The target is ABC-three component system middle component 6, from Pseudomonadota.

Target sequence: MLLPREQSPWNCGYYLGAMALQALSQAPASKLDLPSLQDQMSLLTKRPISPTQVVAAAAWLYLIDAVRLDETGALQKCN

Starting antibody Fv, with heavy (HC) and light (LC) chains each numbered sequentially: VH: QVQLVESGAEVKKPGSSVKVSCKASGGIFPFSFFSWVRQAPGRGLEWMGRFILMDGTANYAQNFPGRVTITADKSTSTVYMELRSLTSDDTAVYYCARWDGFSLQEVWGQGTMVTVSS VL: AIRMTQSPSTLSASVGDRVTITCRASQTVKNYVAWYQQKPGKAPKLLIYDASILQSGVPSRFSGSGSGTEFTLTISSLQPDDFATYYCQQENFFSTITFGQGTRLEIK

Here is the predicted structure of the unmutated complex.
């Protein structure tokens, strides 16, 4: 199920979404703004995460109701 | 199919303002980014600014100091760009573009010609 | 603001040629570069983002490479549909955006 082309599991939103959820779980109040989420995902995956990738991961998590978005644009893990 | 429909062509006098609208037929989502890009006849693309639905803010290019305002109306799925203190150098086609984090697709409006003449 | 400088400004080529367009940033932009194609009277079309990722529906003869300050768009075998103007763009939506000045690819 992997990996079309050069972006290893990026065409699999589950992988980057899982890394984003892990980053949120480790944050105070399970809440991060997107630039901070990008930084934490880069640390967890040990590779650069682009602005496109962090927004796509956040959008996927929002679509499945795993996160909510507050009025400041910060992402918070549900539950 | 998502489409962006911009408002019609405008002819303006120097010193006035123009407000161009961009309506998204499929609605708008929090993870959408709307950019305004203009192109003078025979010239290149010039980014003017972006509206960020996630936090309701805008970023502006530095070469339009204090002249551009970008806003959104979620109830009508419409984004607006207002350019003030017009000069003949502002004659251009004005495009809106939307990128969204769900589809990873970028869609452009048809462009709005704004002509500034004395 | 970050400046994006393209070269060449105009490129003449024949169908079947391999062509390369270069874009240089005034400071590091990591891999946050996109490439656009525009035909006369039409809106630009996104070809490549994050320096090397092909947008869905773009033919595989298009490729992008680079990081930091120097970026390249390559068309491996030029087709008639590829004669257009090409723009690089520095894209960081946590900051501002800058386009290169464009490269006009014309038939020899």
């Amino acid at each position: 199920m992997l990996l079309p082309r050069e972006q290893s599991p990026w065409n699999c939103g589950y992988y980057l979404g899982a890394m984003a959820l892990q980053a949120l779980s480790q944050a105070p109040a399970s809440k991060l703004d997107l630039p901070s989420l990008q930084d934490q995902m880069s640390l967890l995956t040990k590779r650069p995460i682009s602005p496109t990738q962090v927004v796509a991961a956040a959008a996927w998590l929002y679509l499945i109701d795993a996160v909510r978005l507050d009025e400041t644009g910060a992402l918070q893990k549900c539950n | 199919q998502v489409q962006l429909v911009e408002s019609g062509a405008e002819v303006k006098k120097p010193g006035s303002s123009v407000k161009v609208s961009c309506k998204a037929s499929g609605g708008i989502f929090p993870f959408s980014f709307f950019s305004w890009v203009r192109q003078a006849p025979g010239r290149g693309l010039e980014w003017m600014g972006r509206f960020i639905l996630m936090d309701g803010t805008a970023n502006y290019a530095q070469n339009f100091p204090g002249r551009v305002t970008i806003t959104a109306d979620k109830s009508t799925s419409t984004v607006y760009m207002e350019l003030r203190s017009l000069t003949s150098d502002d004659t251009a086609v004005y495009y809106c573009a939307r990128w969204d984090g769900f589809s990873l697709q970028e869609v452009w409006g048809q462009g709005t010609m704004v002509t500034v003449s004395s | 603001a970050i400046r994006m400088t393209q070269s060449p400004s105009t490129l003449s080529a024949s169908v079947g040629d391999r062509v390369t367009i270069t874009c240089r940033a005034s400071q590091t932009v990591k891999n946050y570069v996109a490439w656009y194609q525009q035909k006369p009277g039409k809106a630009p079309k996104l070809l490549i983002y994050d320096a090397s990722i092909l947008q869905s529906g773009v033919p595989s003869r298009f490729s992008g490479s680079g990081s930091g300050t120097e970026f390249t768009l390559t068309i491996s075998s030029l087709q008639p549909d590829d004669f257009a103007t090409y723009y690089c763009q520095q894209e960081n939506f946590f900051s501002t955006i800058t386009f290169g000045q464009g490269t006009r690819l014309e038939i020899k």

All structures and binding outcomes here are computed predictions, not measurements.

## Design 1: HC 54 and 99

The changes are HC Met54Phe + Trp99Leu. Met54, in CDR-H2, rests against target Leu34 and Leu69, while Trp99, in CDR-H3, covers target Thr52 and Val55.

This binder is predicted to bind much more weakly, so the starting design remains the running best. No reliable complex emerges. Leucine may be too small to replace tryptophan's broad ring, though either change could be responsible.

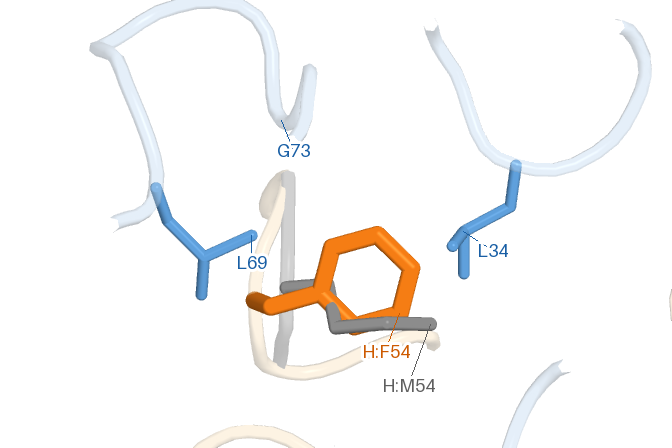
HC Met54Phe near target Leu34, Leu69 and Gly73, with the old side chain gray, the new one orange and the target blue. Only one of the repeated predictions is pictured each time, with dashes for its possible hydrogen bonds; the text goes by what most predictions agree on, which may be fewer bonds.

## Design 2: HC 54 and LC 93

Next comes HC Met54Tyr + LC Phe93Leu. Met54 touches target Leu34 and Leu69, and Phe93, in CDR-L3, meets target Pro51, Thr52 and Val55.

In predicted binding, this is an improvement, and it becomes the running best. Leu93 keeps the same partners, while Tyr54 extends to target Gly73. HC Pro30 and Phe31 also gain contact with target Leu69 and Leu34, respectively. Fuller coverage of this nonpolar patch may explain the gain.

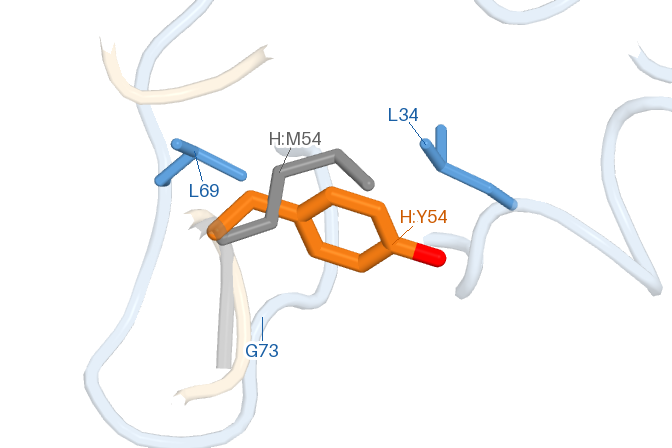
HC Met54Tyr beside target Leu34, Leu69 and Gly73.

## Design 3: HC 28, 55, 102 and LC 94

This design combines HC Ile28Leu + Asp55Lys + Phe102Tyr with LC Phe94Trp. Ile28 has no lasting target contact, Asp55 grazes target Thr72 and Gly73, and Phe102 meets target Trp60 and Leu63. Phe94 lies against target Leu34, Pro35, Pro51, Val54 and Val55.

In silico, these changes should raise affinity, and all are carried forward. Trp94 keeps those nonpolar partners and adds a hydrogen bond to target Gln38, which phenylalanine cannot make. That is a plausible contributor, since Leu28 and Lys55 stay peripheral, Tyr102 retains only target Leu63, and LC Leu93 loses target Thr52.

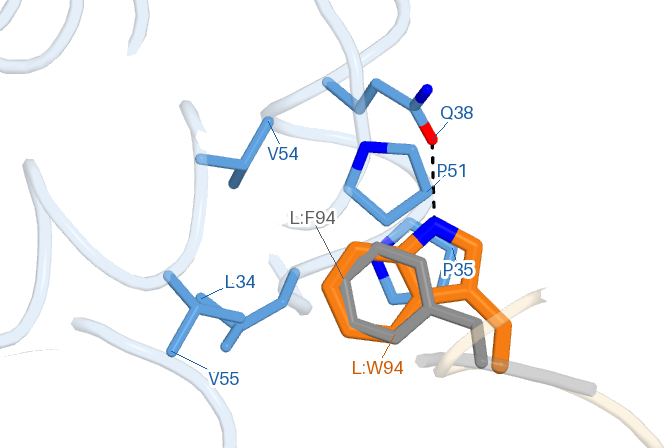
LC Phe94Trp among target Leu34, Pro35, Gln38, Pro51, Val54 and Val55.

## Design 4: HC 33, 102 and LC 32, 93

The changes are HC Phe33Leu + Tyr102Trp and LC Tyr32Phe + Leu93Asp. Phe33 touches target Val55, Tyr102 target Leu63, and Leu93 target Pro51. Tyr32 hydrogen-bonds to target Gln38 and leans on target Ser50 and Pro51.

The modeled binder binds more weakly and is set aside. Trp102 holds its contact, but Leu33 loses target Val55 and the charged Asp93 only skims target Pro51. Phe32 spreads to target Pro48 and Ile49 but lacks the hydrogen-bonding hydroxyl. The losses seem to outweigh the new contacts.

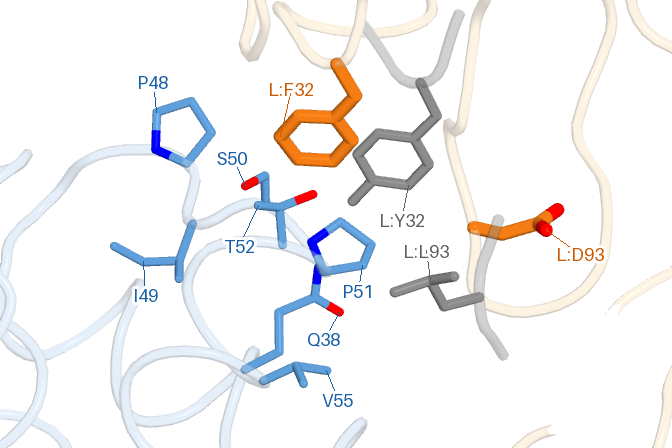
LC Tyr32Phe + Leu93Asp near target Gln38, Pro48, Ser50 and Pro51.

## Design 5: HC 30, 31, 101 and LC 93

Here HC Pro30Asp + Phe31Tyr + Gly101Ala joins LC Leu93Met. Pro30 touches target Tyr62, and Phe31 nestles among target Leu34, Val55, Ala58, Ala59, Tyr62 and Leu69. Gly101 brushes target Val55, Ala56 and Ala59, while Leu93 meets target Pro51.

For predicted binding, this is a large step backward, and the changes are dropped. The model cannot place the binder with confidence. A charge and a hydroxyl may sit poorly on this greasy surface, and even alanine could crowd the glycine's spot.

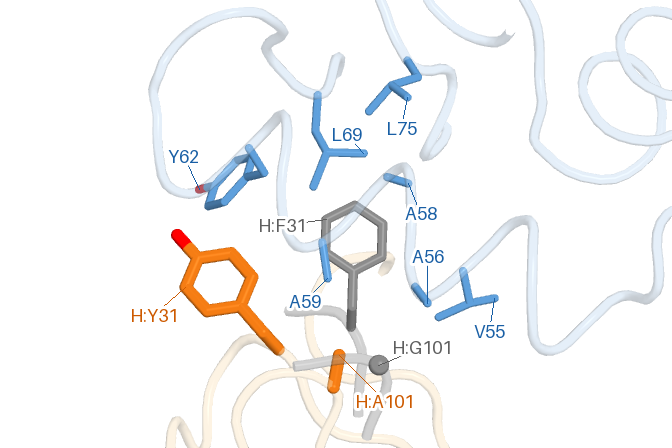
HC Phe31Tyr + Gly101Ala, overlaid on the earlier pose, near target Val55, Ala58, Ala59 and Tyr62.

## Design 6: HC 31, 99, 101 and LC 94

This design makes HC Phe31Leu + Trp99Gly + Gly101Leu and LC Trp94Val. Phe31, Trp99 and Trp94 all converge on target Val55, with Gly101 close by, and Trp94 also bonds to target Gln38.

In silico, affinity should fall sharply, so the running best stands. No dependable binding mode appears. Removing these rings probably hollows out the interface, while Leu101 adds bulk where there may be no room.

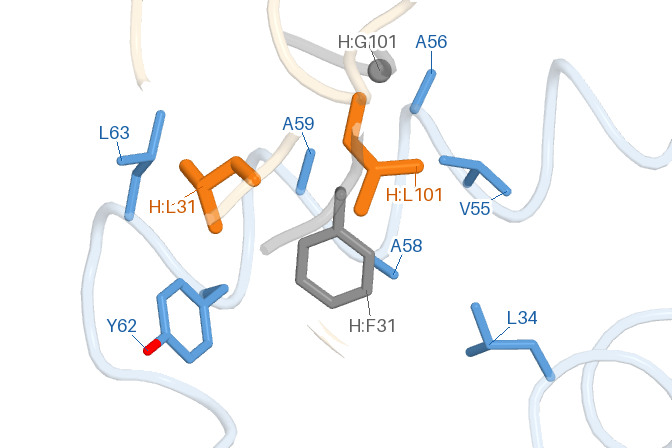
HC Phe31Leu + Gly101Leu, superimposed on the earlier pose, around target Val55, Ala58, Ala59 and Tyr62.

## Design 7: HC 33 and LC 50

The pair is HC Phe33Met + LC Asp50Ser. Phe33 touches target Val55, and Asp50, in CDR-L2, hydrogen-bonds to target Ser50.

The resulting binder is expected to bind far more weakly and is not kept. The new serine preserves the hydrogen bond, while Met33 only grazes target Val55. Losing the ring or the charged acceptor could matter, but the contacts hardly explain so large a drop.

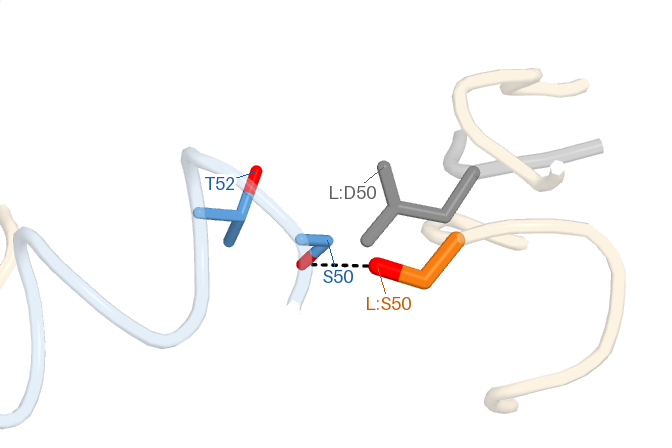
LC Asp50Ser beside target Ser50 and Thr52.

## Design 8: HC 55 and 102

The changes are HC Lys55Tyr + Tyr102Phe. Lys55 skims target Thr72, and Tyr102 rests on target Leu63.

In modeled binding, this falls well behind the running best and is discarded. Yet Tyr55 makes firmer contact with target Thr72, and Phe102 still meets target Leu63. The contacts do not account for the result.

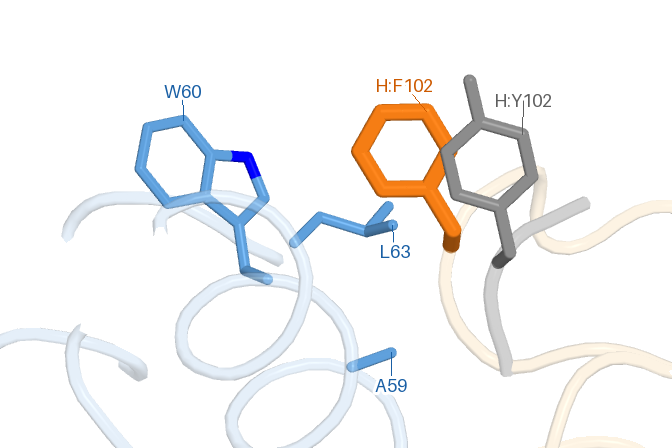
HC Tyr102Phe near target Ala59, Trp60 and Leu63.

## Design 9: HC 33 and 101

Now comes HC Phe33Ala + Gly101Asp. Phe33 contacts target Val55, and Gly101 lies just off target Val55, Ala56 and Ala59.

In silico, the pair should greatly lower affinity, leaving the running best in place. No convincing complex forms. Alanine likely leaves a gap, while aspartate would press a charge against the nonpolar face of a target helix.

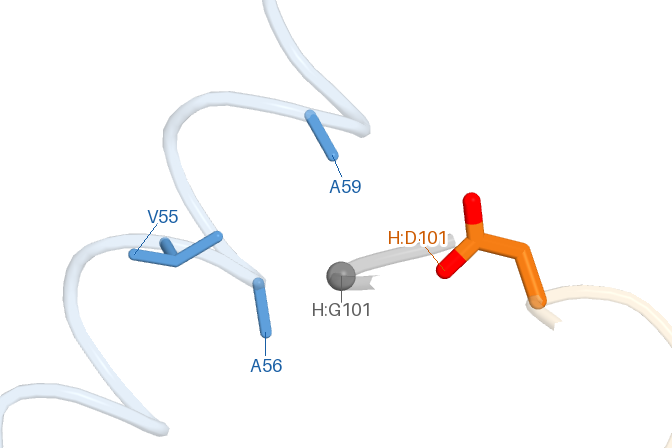
HC Gly101Asp, placed on the earlier pose, facing target Val55, Ala56 and Ala59.

## Design 10: HC 54, 55, 102 and LC 94

HC Tyr54Met + Lys55Asp + Tyr102Phe and LC Trp94Phe restore starting residues. Tyr54 covers target Leu34, Leu69 and Gly73, Lys55 grazes target Thr72, and Tyr102 meets target Leu63. Trp94 spans target Leu34 to Val55's patch and bonds to target Gln38.

This binder is predicted to bind much more weakly, and the reversions are dropped. The pose shifts: Phe94 touches only target Gln38 and Pro51, and neither it nor LC Tyr32 hydrogen-bonds to Gln38. HC Pro30 also loses target Tyr62. The replaced residues apparently help seat the binder as a group.

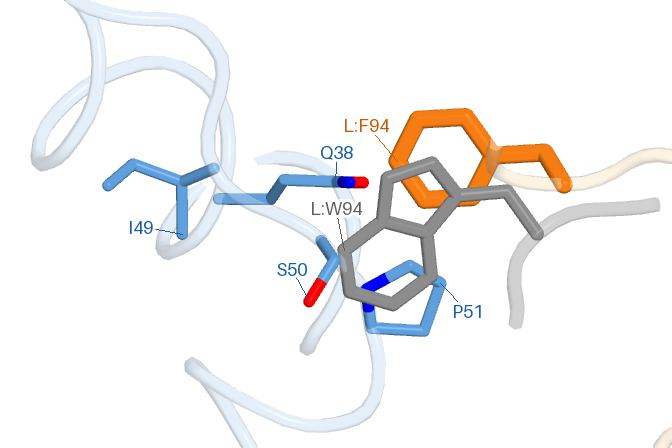
LC Trp94Phe near target Gln38 and Pro51, with the previous binder overlaid on the new pose.

## Design 11: LC 91 and 97

The changes are LC Glu91Asn + Ile97Ser, both in CDR-L3. Neither original residue touches the target consistently.

In predicted binding, this is a gain, and it becomes the running best. The new residues also lack lasting target contact, and LC Trp94 even loses target Val54. The contacts offer no explanation, though removing a charge or altering the loop's shape might help indirectly.

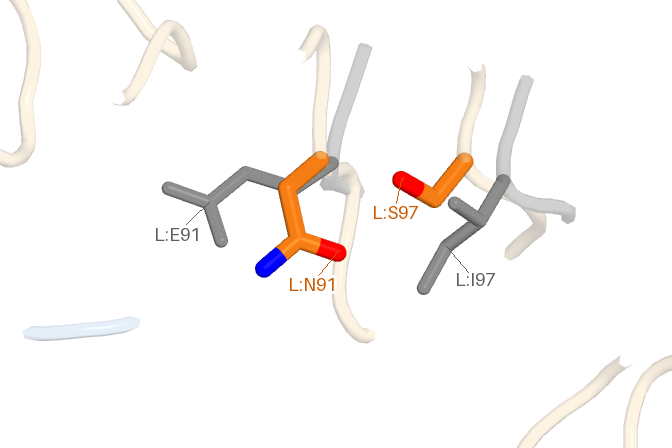
LC Glu91Asn + Ile97Ser, with no target residue close enough to draw.

## Design 12: HC 54 and 102

HC Tyr54Phe + Tyr102Phe removes two hydroxyls. Tyr54 touches target Leu34, Leu69 and Gly73, and Tyr102 touches target Leu63.

In silico, affinity should stay about the same, and the tyrosines remain. Both phenylalanines keep those contacts, and HC Phe31 gains target Leu75, so the hydroxyls look dispensable. This also casts suspicion on HC Trp99Leu in design 1 and HC Lys55Tyr in design 8, although the backgrounds differ.

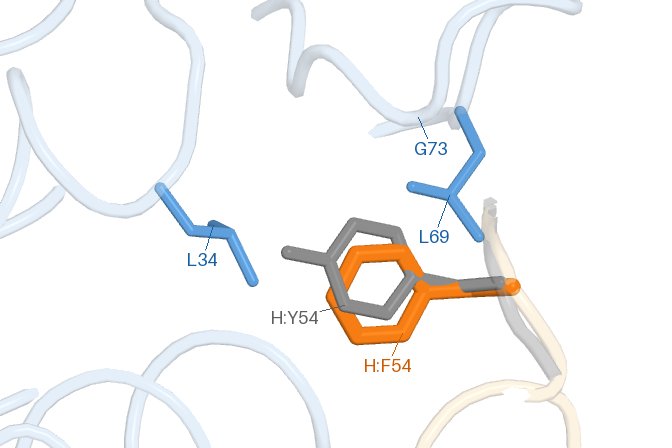
HC Tyr54Phe against target Leu34, Leu69 and Gly73.

## Design 13: HC 33 and LC 32

The pair is HC Phe33Ile + LC Tyr32Phe. Phe33 meets target Val55, while Tyr32 bonds to target Gln38 and lies against target Ser50 and Pro51.

Following these changes, the binder is expected to bind more weakly, so neither is kept. Ile33 makes only glancing contact, and Phe32 keeps its packing but loses the hydrogen bond. Design 4 suffers similar losses, and either could be the cause.

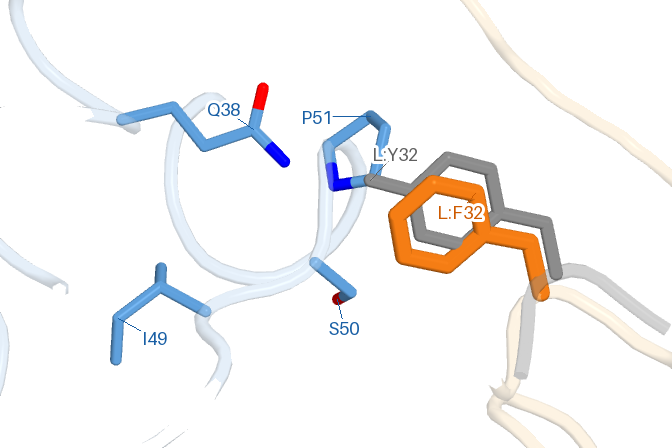
LC Tyr32Phe near target Gln38, Ser50 and Pro51.

## Design 14: HC 54 and LC 50

Here the changes are HC Tyr54Asn + LC Asp50Thr. Tyr54 covers target Leu34, Leu69 and Gly73, and Asp50 now hydrogen-bonds to both target Ser50 and Thr52.

For modeled binding, this is a major setback, and the running best holds. Small, polar Asn54 scarcely reaches its patch, and Thr50 retains only the bond to target Ser50. New contacts elsewhere, including an LC Asn31 bond to the backbone of target Pro48, apparently cannot compensate.

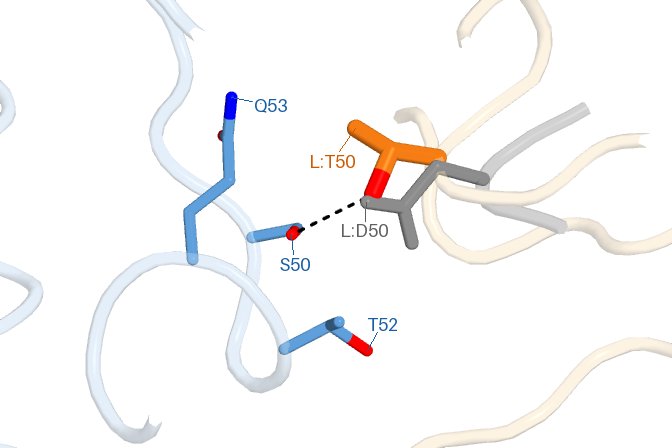
LC Asp50Thr beside target Ser50, Thr52 and Gln53.

## Design 15: HC 29 and LC 31, 50, 94

This design joins HC Phe29Glu with LC Asn31Leu + Asp50Trp + Trp94Ile. Phe29 lies against target Ala59, Tyr62 and Leu63, Asn31 brushes target Ser50, and Asp50 bonds to target Ser50 and Thr52. Trp94 covers target Leu34, Pro35, Pro51 and Val55 and bonds to target Gln38.

In silico, affinity should drop steeply, and the changes are rejected. Glu29, Leu31 and Ile94 all lose touch with the target, while Trp50 leans on target Ser50 and Gln53 without hydrogen bonds. Stripping away both aromatic packing and polar anchors probably explains the fall.

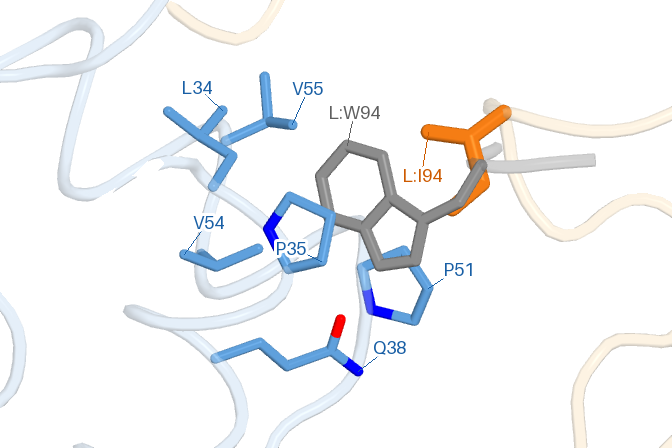
LC Trp94Ile near target Leu34, Pro35, Gln38, Pro51 and Val55.

## What this target wants

The best overall is design 11, predicted to bind far more strongly than the start. It carries HC Ile28Leu + Met54Tyr + Asp55Lys + Phe102Tyr and LC Glu91Asn + Phe93Leu + Phe94Trp + Ile97Ser.

Final sequence: VH: QVQLVESGAEVKKPGSSVKVSCKASGGLFPFSFFSWVRQAPGRGLEWMGRFILYKGTANYAQNFPGRVTITADKSTSTVYMELRSLTSDDTAVYYCARWDGYSLQEVWGQGTMVTVSS VL: AIRMTQSPSTLSASVGDRVTITCRASQTVKNYVAWYQQKPGKAPKLLIYDASILQSGVPSRFSGSGSGTEFTLTISSLQPDDFATYYCQQNNLWSTSTFGQGTRLEIK

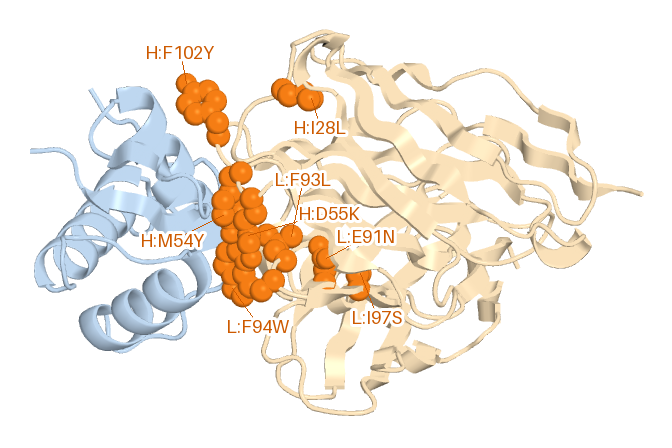
The whole final complex, with the target pale blue, the binder pale orange and the changed side chains as orange spheres.

The predictions favor aromatic coverage of the target's nonpolar helical surface. HC Phe31, Phe33 and Trp99 and LC Trp94 surround target Val55, while HC Phe29 and Pro30 meet target Tyr62. Tyrosine or phenylalanine suits HC 54, over target Leu34 and Leu69, and HC 102, over target Leu63. Leucine suffices at LC 93, against target Pro51.

They also favor specific polar partners: LC Tyr32 and Trp94 for target Gln38, and LC Asp50 for target Ser50 and Thr52. LC Asn91 and Ser97 are favored together without touching the target.

Since changes always come in groups, individual preferences remain inferences. Still, the models argue against shrinking the central rings, putting charges on the nonpolar surface, enlarging HC Gly101 or giving up those hydrogen bonds.